An arginine lying on a strand, with both a charged side chain and backbone groups on offer, is the most distinctive residue of this site. The target is a thermonuclease family protein from Alphaproteobacteria, possibly a single domain of it, and the binder is a nanobody. All structures and outcomes here are a model's predictions, plausible but never checked by measurement.

Target sequence: MTCIVDGDTFWLDGQKVRVADINTPEISRPRCALEKAKGDKATARMMQLLNQGPFELARNGRDEDRHGRKLRIVMRGGQSLGDTLIQEGLAEPWIGRRKNWC

Starting nanobody: QVQLVESGGGLVQAGGSLRLSCAASGFAFSSQNMWWYRQAPGKEREWVAAISNDGGSTWYADSVKGRFTISRDNAKNTVYLQMNSLKPEDTAVYYCNVLAPIAPNEFARYWGQGTQVTVSA

The two are predicted to dock like this:
């Protein structure tokens, strides 16, 4: 069972997955209205992409972050769903720190 | 070992054109989408353009749409960025990028060294 948390985080079969290759805007504690609006769009779009069909979870280095979330790249047909969000303006590449979306 | 080497940057006047190249090796180039990013001084790295593995689909950031064209030559393992109608705001280091398999069920993202583009008023 897949349950979305936000544009770069979801639950799969009882495991919380952090999409390792991207950063999306925060929706729980946004820094500004623009961040909230983009975050809501990214969340809806990731949910849509995850529901379109089967996907694979691939590693990108270490298995978990410090919060116990599984760090995974979400792949479909050899392509990253995170990259799809970047192409749509709803995510940025992960650079090791949170991005300021304002 | 994955390597990406950008070239073609330089100094150009506003309204001018440049063509960037990115030579790739160490992975199955024709199996992977390719990406261009840029980073202006004091700013975060931002996405510019992407092209599908077979070249059949292209995507552009709104800020470059209509001015930049991404293309690829799979026989030469090279991706290109044609930049027309350049503006001072396009001044940045330009990087090519790939998400490449490094082991069964494991991927890593690779970046080139970048090539400087400077657009004078």
């Amino acid at each position: 069972m897949t349950c979305i948390v936000d544009g770069d985080t979801f639950w799969l079969d009882g495991q919380k997955v952090r999409v390792a290759d991207i950063n999306t805007p925060e929706i729980s504690r946004p820094r500004c209205a623009l961040e909230k609006a983009k975050g809501d769009k990214a969340t809806a779009r990731m949910m849509q992409l995850l529901n379109q069909g089967p996907f694979e979870l691939a590693r990108n280095g270490r298995d978990e972050d410090r919060h116990g979330r599984k760090l995974r790249i979400v792949m479909r047909g050899g392509q990253s769903l995170g990259d799809t969000l970047i192409q749509e303006g709803l995510a940025e590449p992960w650079i090791g720190r949170r991005k300021n979306w304002c | 070992q994955v390597q990406l080497v950008e070239s073609g940057g330089g100094l150009v006047q506003a309204g001018g054109s440049l063509r960037l190249s990115c030579a790739a090796s160490g992975f199955a180039f024709s199996s992977q989408n390719m990406w261009w990013y840029r980073q202006a001084p004091g700013k975060e790295r931002e996405w510019v353009a992407a092209i599908s593995n077979d070249g059949g689909s292209t995507w552009y950031a709104d800020s470059v749409k209509g001015r930049f064209t991404i293309s690829r030559d799979n026989a030469k393992n090279t991706v290109y960025l044609q930049m027309n109608s350049l503006k001072p705001e396009d001044t940045a280091v330009y990087y090519c990028n790939v998400l490449a398999p490094i082991a069964p069920n494991e991927f890593a993202r690779y970046w080139g060294q970048g090539t400087q583009v400077t657009v004078s008023a």

Numbering runs sequentially along each chain, without an antibody scheme. The nanobody's CDR3 loop lies along that arginine, target Arg59, while its framework and other loops meet a helix bearing Asp83, Ile86 and Gln87. Each candidate is built on, and compared with, the best design so far, called the template.

The first candidate changes three CDR3 residues: leucine 99 to isoleucine, glutamate 106 to aspartate and arginine 109 to isoleucine. The originals rest on target Ile73, lie against Arg59, and form salt bridges with Asp21 and Asp83, respectively. It scores far below the template and cannot be placed reliably. Losing the salt bridges is a plausible cause, but the replacements cannot be judged separately.

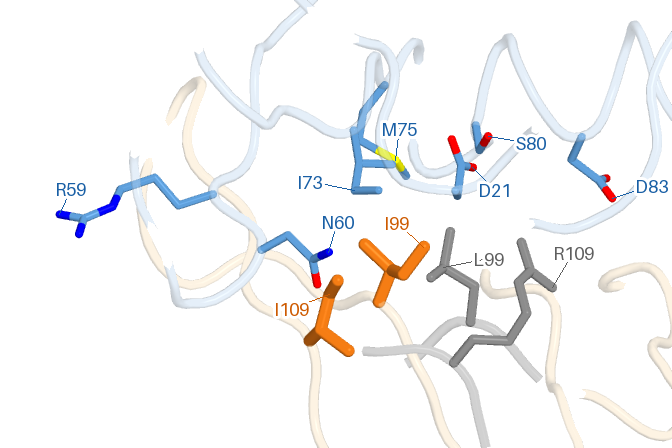
Leucine 99 to isoleucine and arginine 109 to isoleucine near target Asp21, Ile73 and Asp83, with old side chains gray, new ones orange and target residues blue. The close-ups each come from a single predicted structure, whose polar contacts are dashed; only those that persist from model to model count as bonds in the text.

Next come asparagine 105 to serine, glutamate 106 to alanine and phenylalanine 107 to tyrosine. This stretch of the binder pairs its backbone with target Arg59, and Phe107 sits on Ala58 and Met75. The result falls far below the template, with no dependable binding position. Together, the replacements may unsettle the backbone pairing.

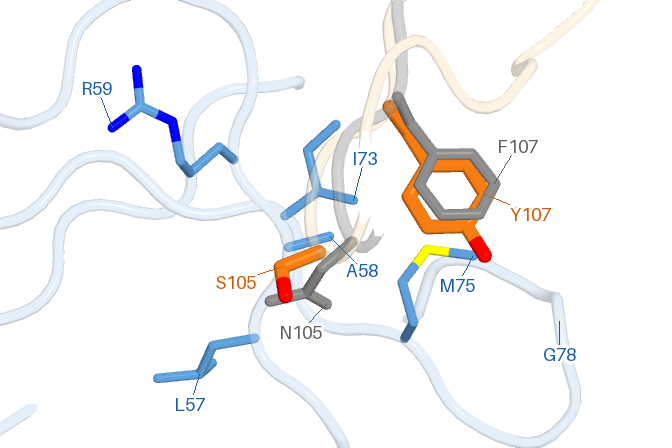
Phenylalanine 107 to tyrosine and asparagine 105 to serine, laid onto the earlier pose beside target Ala58, Arg59 and Met75.

Phenylalanine 107 to leucine, made alone, alters the side chain covering target Ala58 and Met75. This candidate scores below the template, and its placement is uncertain. Leucine is also hydrophobic, but its shorter, branched shape may cover the patch less well.

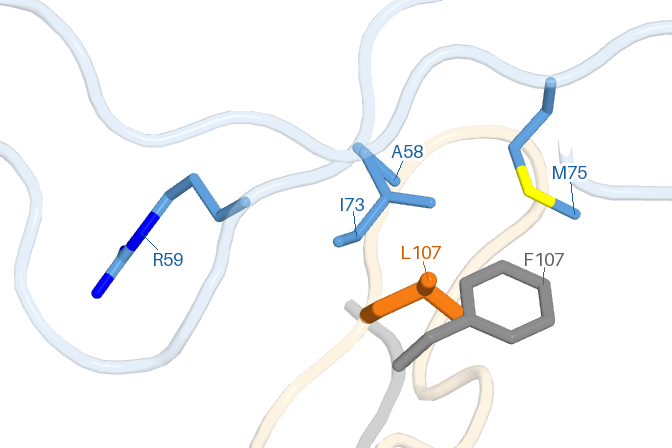
Phenylalanine 107 to leucine, with target Ala58, Ile73 and Met75.

Glutamate 106 to aspartate shortens the acid that lies against target Arg59. The score is below the template's, and the model settles on no clear arrangement. The charge is unchanged, so reach may matter here.

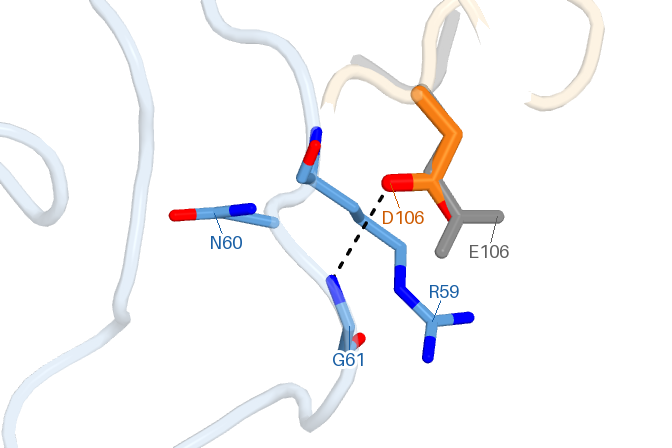
Glutamate 106 to aspartate, with target Arg59, Asn60 and Gly61.

Another candidate combines glutamate 106 to tryptophan, phenylalanine 107 to serine and arginine 109 to tyrosine, altering the partners of target Arg59, Met75 and the two aspartates. It lands far below the template, without a trustworthy pose. Two charges and a hydrophobic contact go at once, and any of them could be responsible.

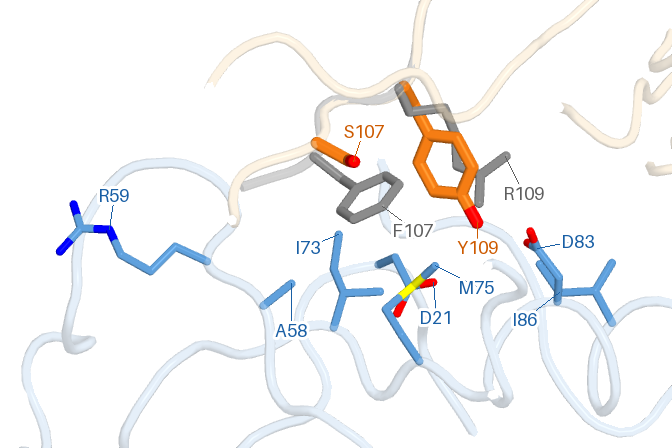
Phenylalanine 107 to serine and arginine 109 to tyrosine, overlaid on the earlier pose near target Asp21, Met75 and Asp83.

In CDR2, alanine 50 to leucine enlarges a residue that only grazes target Gln87. Far below the template is where it scores, and no convincing complex emerges. There may be too little room for leucine beside the helix.

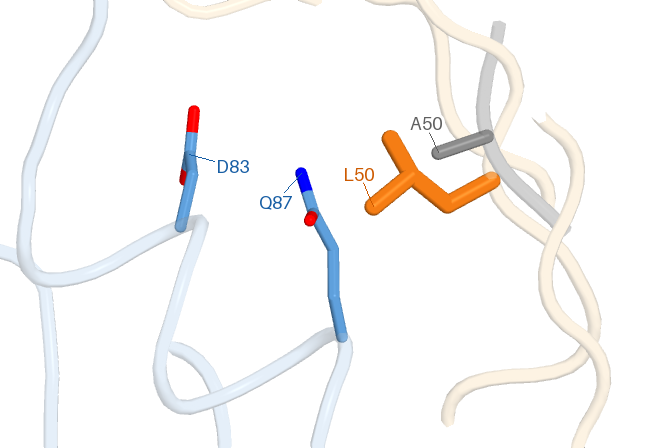
Alanine 50 to leucine, with target Asp83 and Gln87.

Alanine 108 to histidine enlarges a CDR3 residue that just brushes target Asn60. The candidate scores above the template and takes its place. His108 lies against Asn60 and hydrogen-bonds to the backbone of Gly61, so a longer, polar side chain seems to use a loop that alanine can hardly reach.

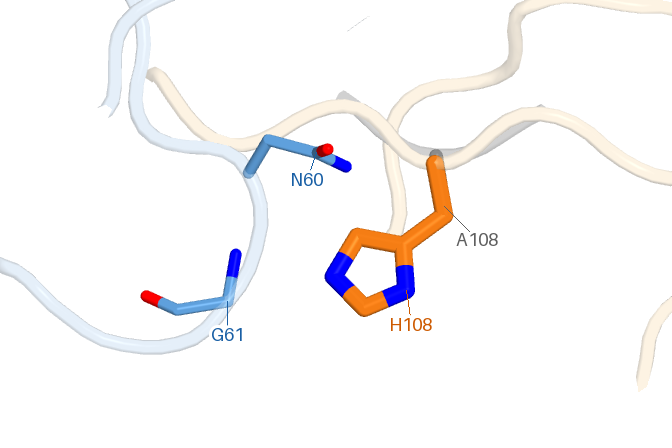
Alanine 108 to histidine, with target Asn60 and Gly61.

With His108 in place, leucine 99 to isoleucine is tried alone, at the contact with target Ile73. It scores far below the template, leaving the pose in doubt. The two side chains are the same size, but isoleucine branches next to the backbone, which probably fits this spot poorly.

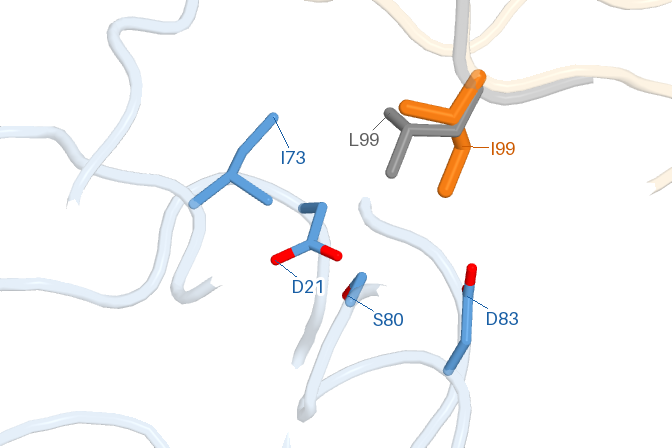
Leucine 99 to isoleucine, laid onto the earlier pose near target Asp21 and Ile73.

In CDR1, asparagine 33 to tyrosine replaces a residue in faint contact with target Gln79. The score drops far below the template's. Yet Tyr33 both leans on Gln79 and hydrogen-bonds to it. These contacts do not explain the result, a reminder that more contact need not mean a better design.

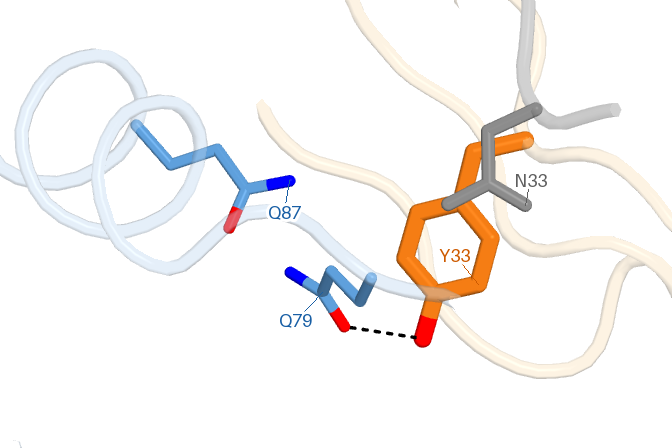
Asparagine 33 to tyrosine, with target Gln79 and Gln87.

Tryptophan 59 to threonine, proline 101 to lysine and phenylalanine 107 to methionine arrive together. Binder Trp59 rests on target Gln87, Pro101 has no lasting contact, and Phe107 covers Ala58 and Met75. Scoring above the template, this candidate becomes the new one.

Thr59 hydrogen-bonds to Gln87, Lys101 stays clear of the target, and Met107 keeps phenylalanine's packing and backbone bonds. Elsewhere, binder Trp35 gains contact with Gln79, while Asn105 lets go of Leu57 and Ala58. A polar partner may suit Gln87, and flexible methionine may adapt to the hydrophobic patch, but no single replacement can take the credit.

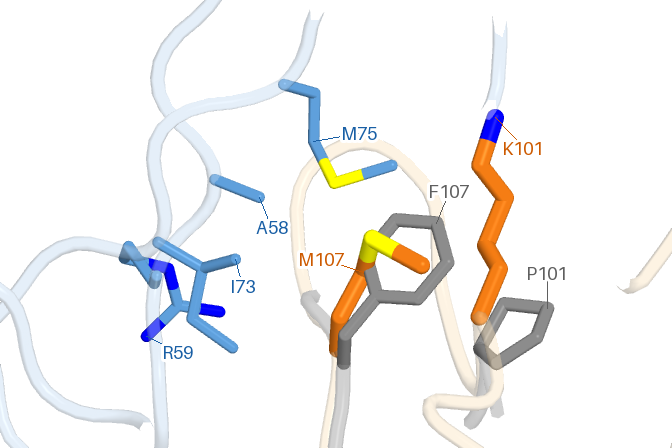
Phenylalanine 107 to methionine and proline 101 to lysine, with target Ala58, Ile73 and Met75.

Leucine 99 to isoleucine returns on this template, where Leu99 still meets target Ile73. Again the candidate scores far below. Ile99 touches Asp21 instead of Ile73, and binder Trp35 loses Gln79. Trading a hydrophobic partner for a charged one supports the idea that leucine's shape matters.

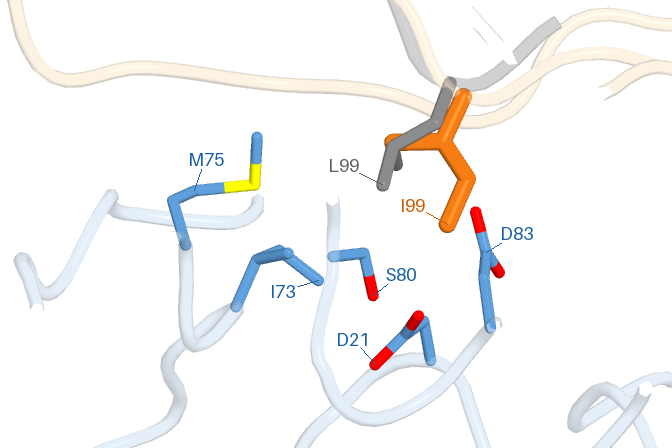
Leucine 99 to isoleucine, with target Asp21, Ile73 and Met75.

Asparagine 105 to aspartate adds a charge at a residue that now binds target Arg59 only backbone to backbone. It scores about level with the template, which is kept. The hydrogen bond survives, as expected for a contact that does not use the side chain.

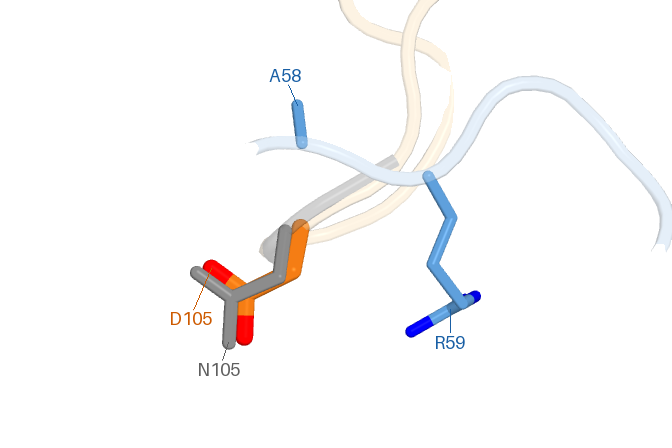
Asparagine 105 to aspartate, with target Ala58 and Arg59.

Arginine 109 to methionine alters the residue that bridges target Asp21 and Asp83 and now also touches Pro93. The candidate comes in far below the template and finds no reliable position. Methionine offers length without charge, which probably leaves the aspartates unsatisfied.

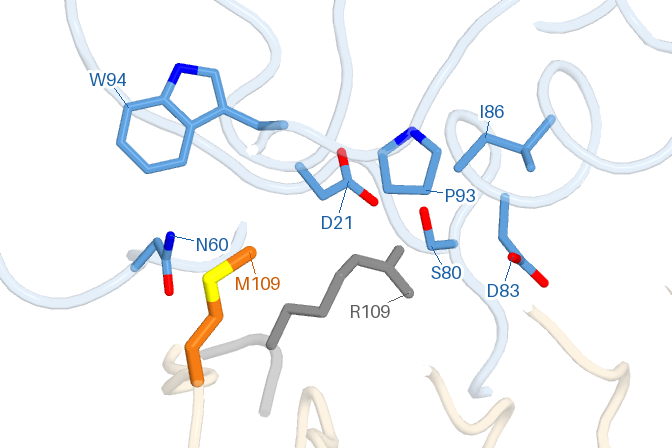
Arginine 109 to methionine, with target Asp21, Asp83 and Pro93.

Arginine 109 to isoleucine puts a branched side chain at the same salt bridges. This too scores far below the template, with an unresolved pose. Two different hydrophobic substitutes faring alike points to a need for arginine's charge and hydrogen bonding.

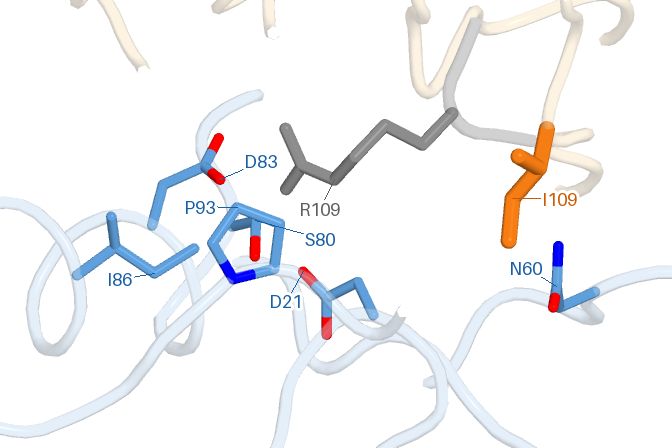
Arginine 109 to isoleucine, with target Asp21, Asp83 and Pro93.

Threonine 59 to leucine changes the binder's hydrogen-bond partner for target Gln87. Its score sits far below the template's. Leu59 hardly reaches the glutamine, perhaps because it supplies neither threonine's hydroxyl nor the broad face of the original tryptophan.

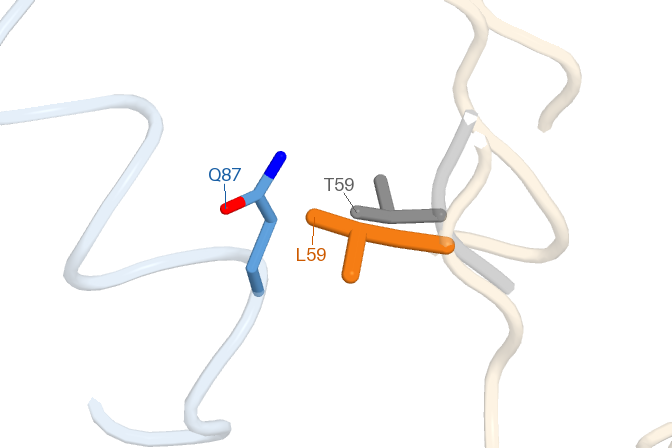
Threonine 59 to leucine, with target Gln87.

Tryptophan 35 to alanine removes a large CDR1 ring that lies against target Gln79, Asp83 and Gln87. This candidate scores above the template and succeeds it. Ala35 makes no lasting contact, but binder Asn33 gains a hydrogen bond to Gln79 and Met107 reaches Ile73. The ring may have been crowding a polar surface, keeping other residues from settling in.

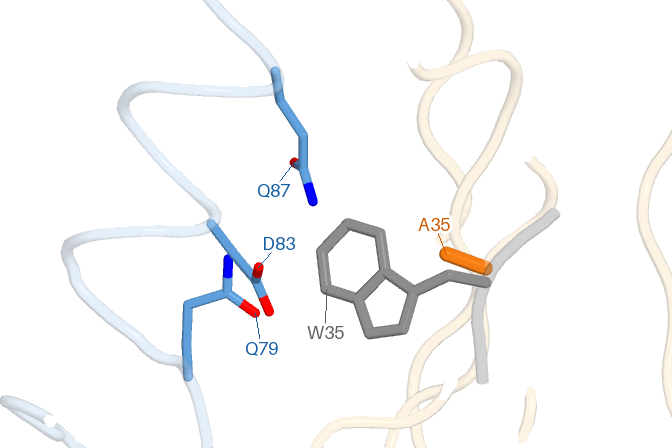
Tryptophan 35 to alanine, with target Gln79, Asp83 and Gln87.

The next candidate carries glutamine 32 to arginine, glutamate 106 to aspartate and histidine 108 to lysine. Gln32 has no regular partner, and His108 now only skims target Asn60 and Gly61. Glu106 lies on Arg59, forms a salt bridge with it and bonds to the Gly61 backbone. The score roughly matches the template's, and the template stays.

Arg32 gains a hydrogen bond to the target's Gly78 backbone as Asn33 loses its own. Asp106 keeps its contacts except the salt bridge, Lys108 brushes Asn60, and Met107 loses Ile73. Gains and losses may simply cancel.

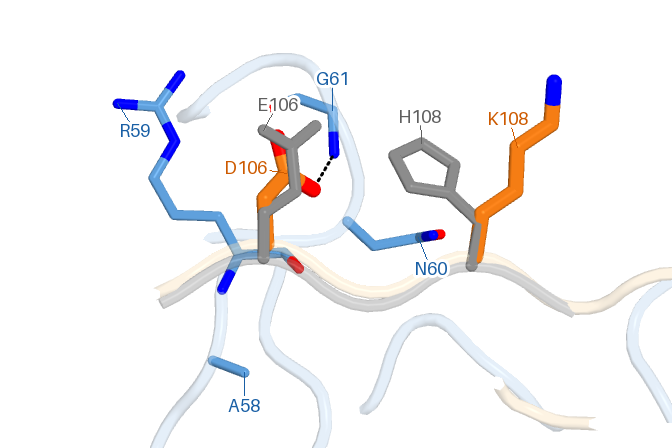
Glutamate 106 to aspartate and histidine 108 to lysine, with target Arg59, Asn60 and Gly61.

The best design overall therefore carries Ala35, Thr59, Lys101, Met107 and His108. It scores far above the starting nanobody, and its interface is predicted with confidence.

Final nanobody: QVQLVESGGGLVQAGGSLRLSCAASGFAFSSQNMAWYRQAPGKEREWVAAISNDGGSTTYADSVKGRFTISRDNAKNTVYLQMNSLKPEDTAVYYCNVLAKIAPNEMHRYWGQGTQVTVSA

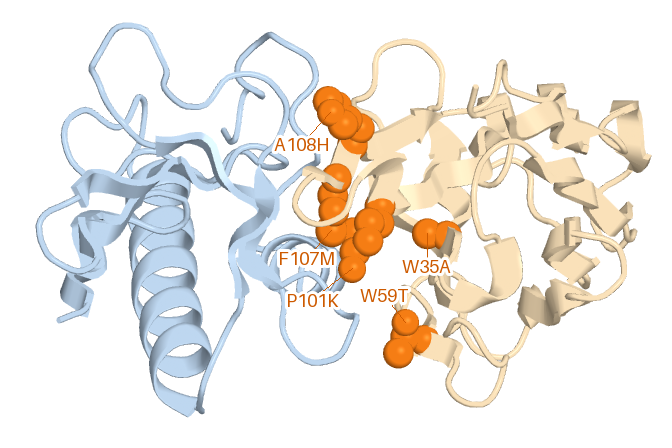
The final complex, with the target pale blue, the binder pale orange and the side chains that differ from the start as orange spheres.

The predictions favor a CDR3 that pairs its backbone with target Arg59 through binder positions 105 and 107, with glutamate at 106 to reach the arginine's charge. They favor Arg109 between Asp21 and Asp83, Leu99 on Ile73, and methionine or phenylalanine at 107 over Ala58 and Met75. Histidine improves on alanine at 108, though its contacts fade in the final model.

Toward the target's glutamines, the favored binder residues are modest in size: Asn33 bonding to Gln79, Thr59 bonding to Gln87, and alanine at 35 and 50. Framework Tyr37, Trp47 and Trp111 cover target Ile86 and Pro93, and Glu44 pairs with Arg97, though none of these is varied. The predictions argue against hydrophobic substitutes at 109, isoleucine at 99, leucine at 59 or 107, and bulky side chains at 33, 35 or 50.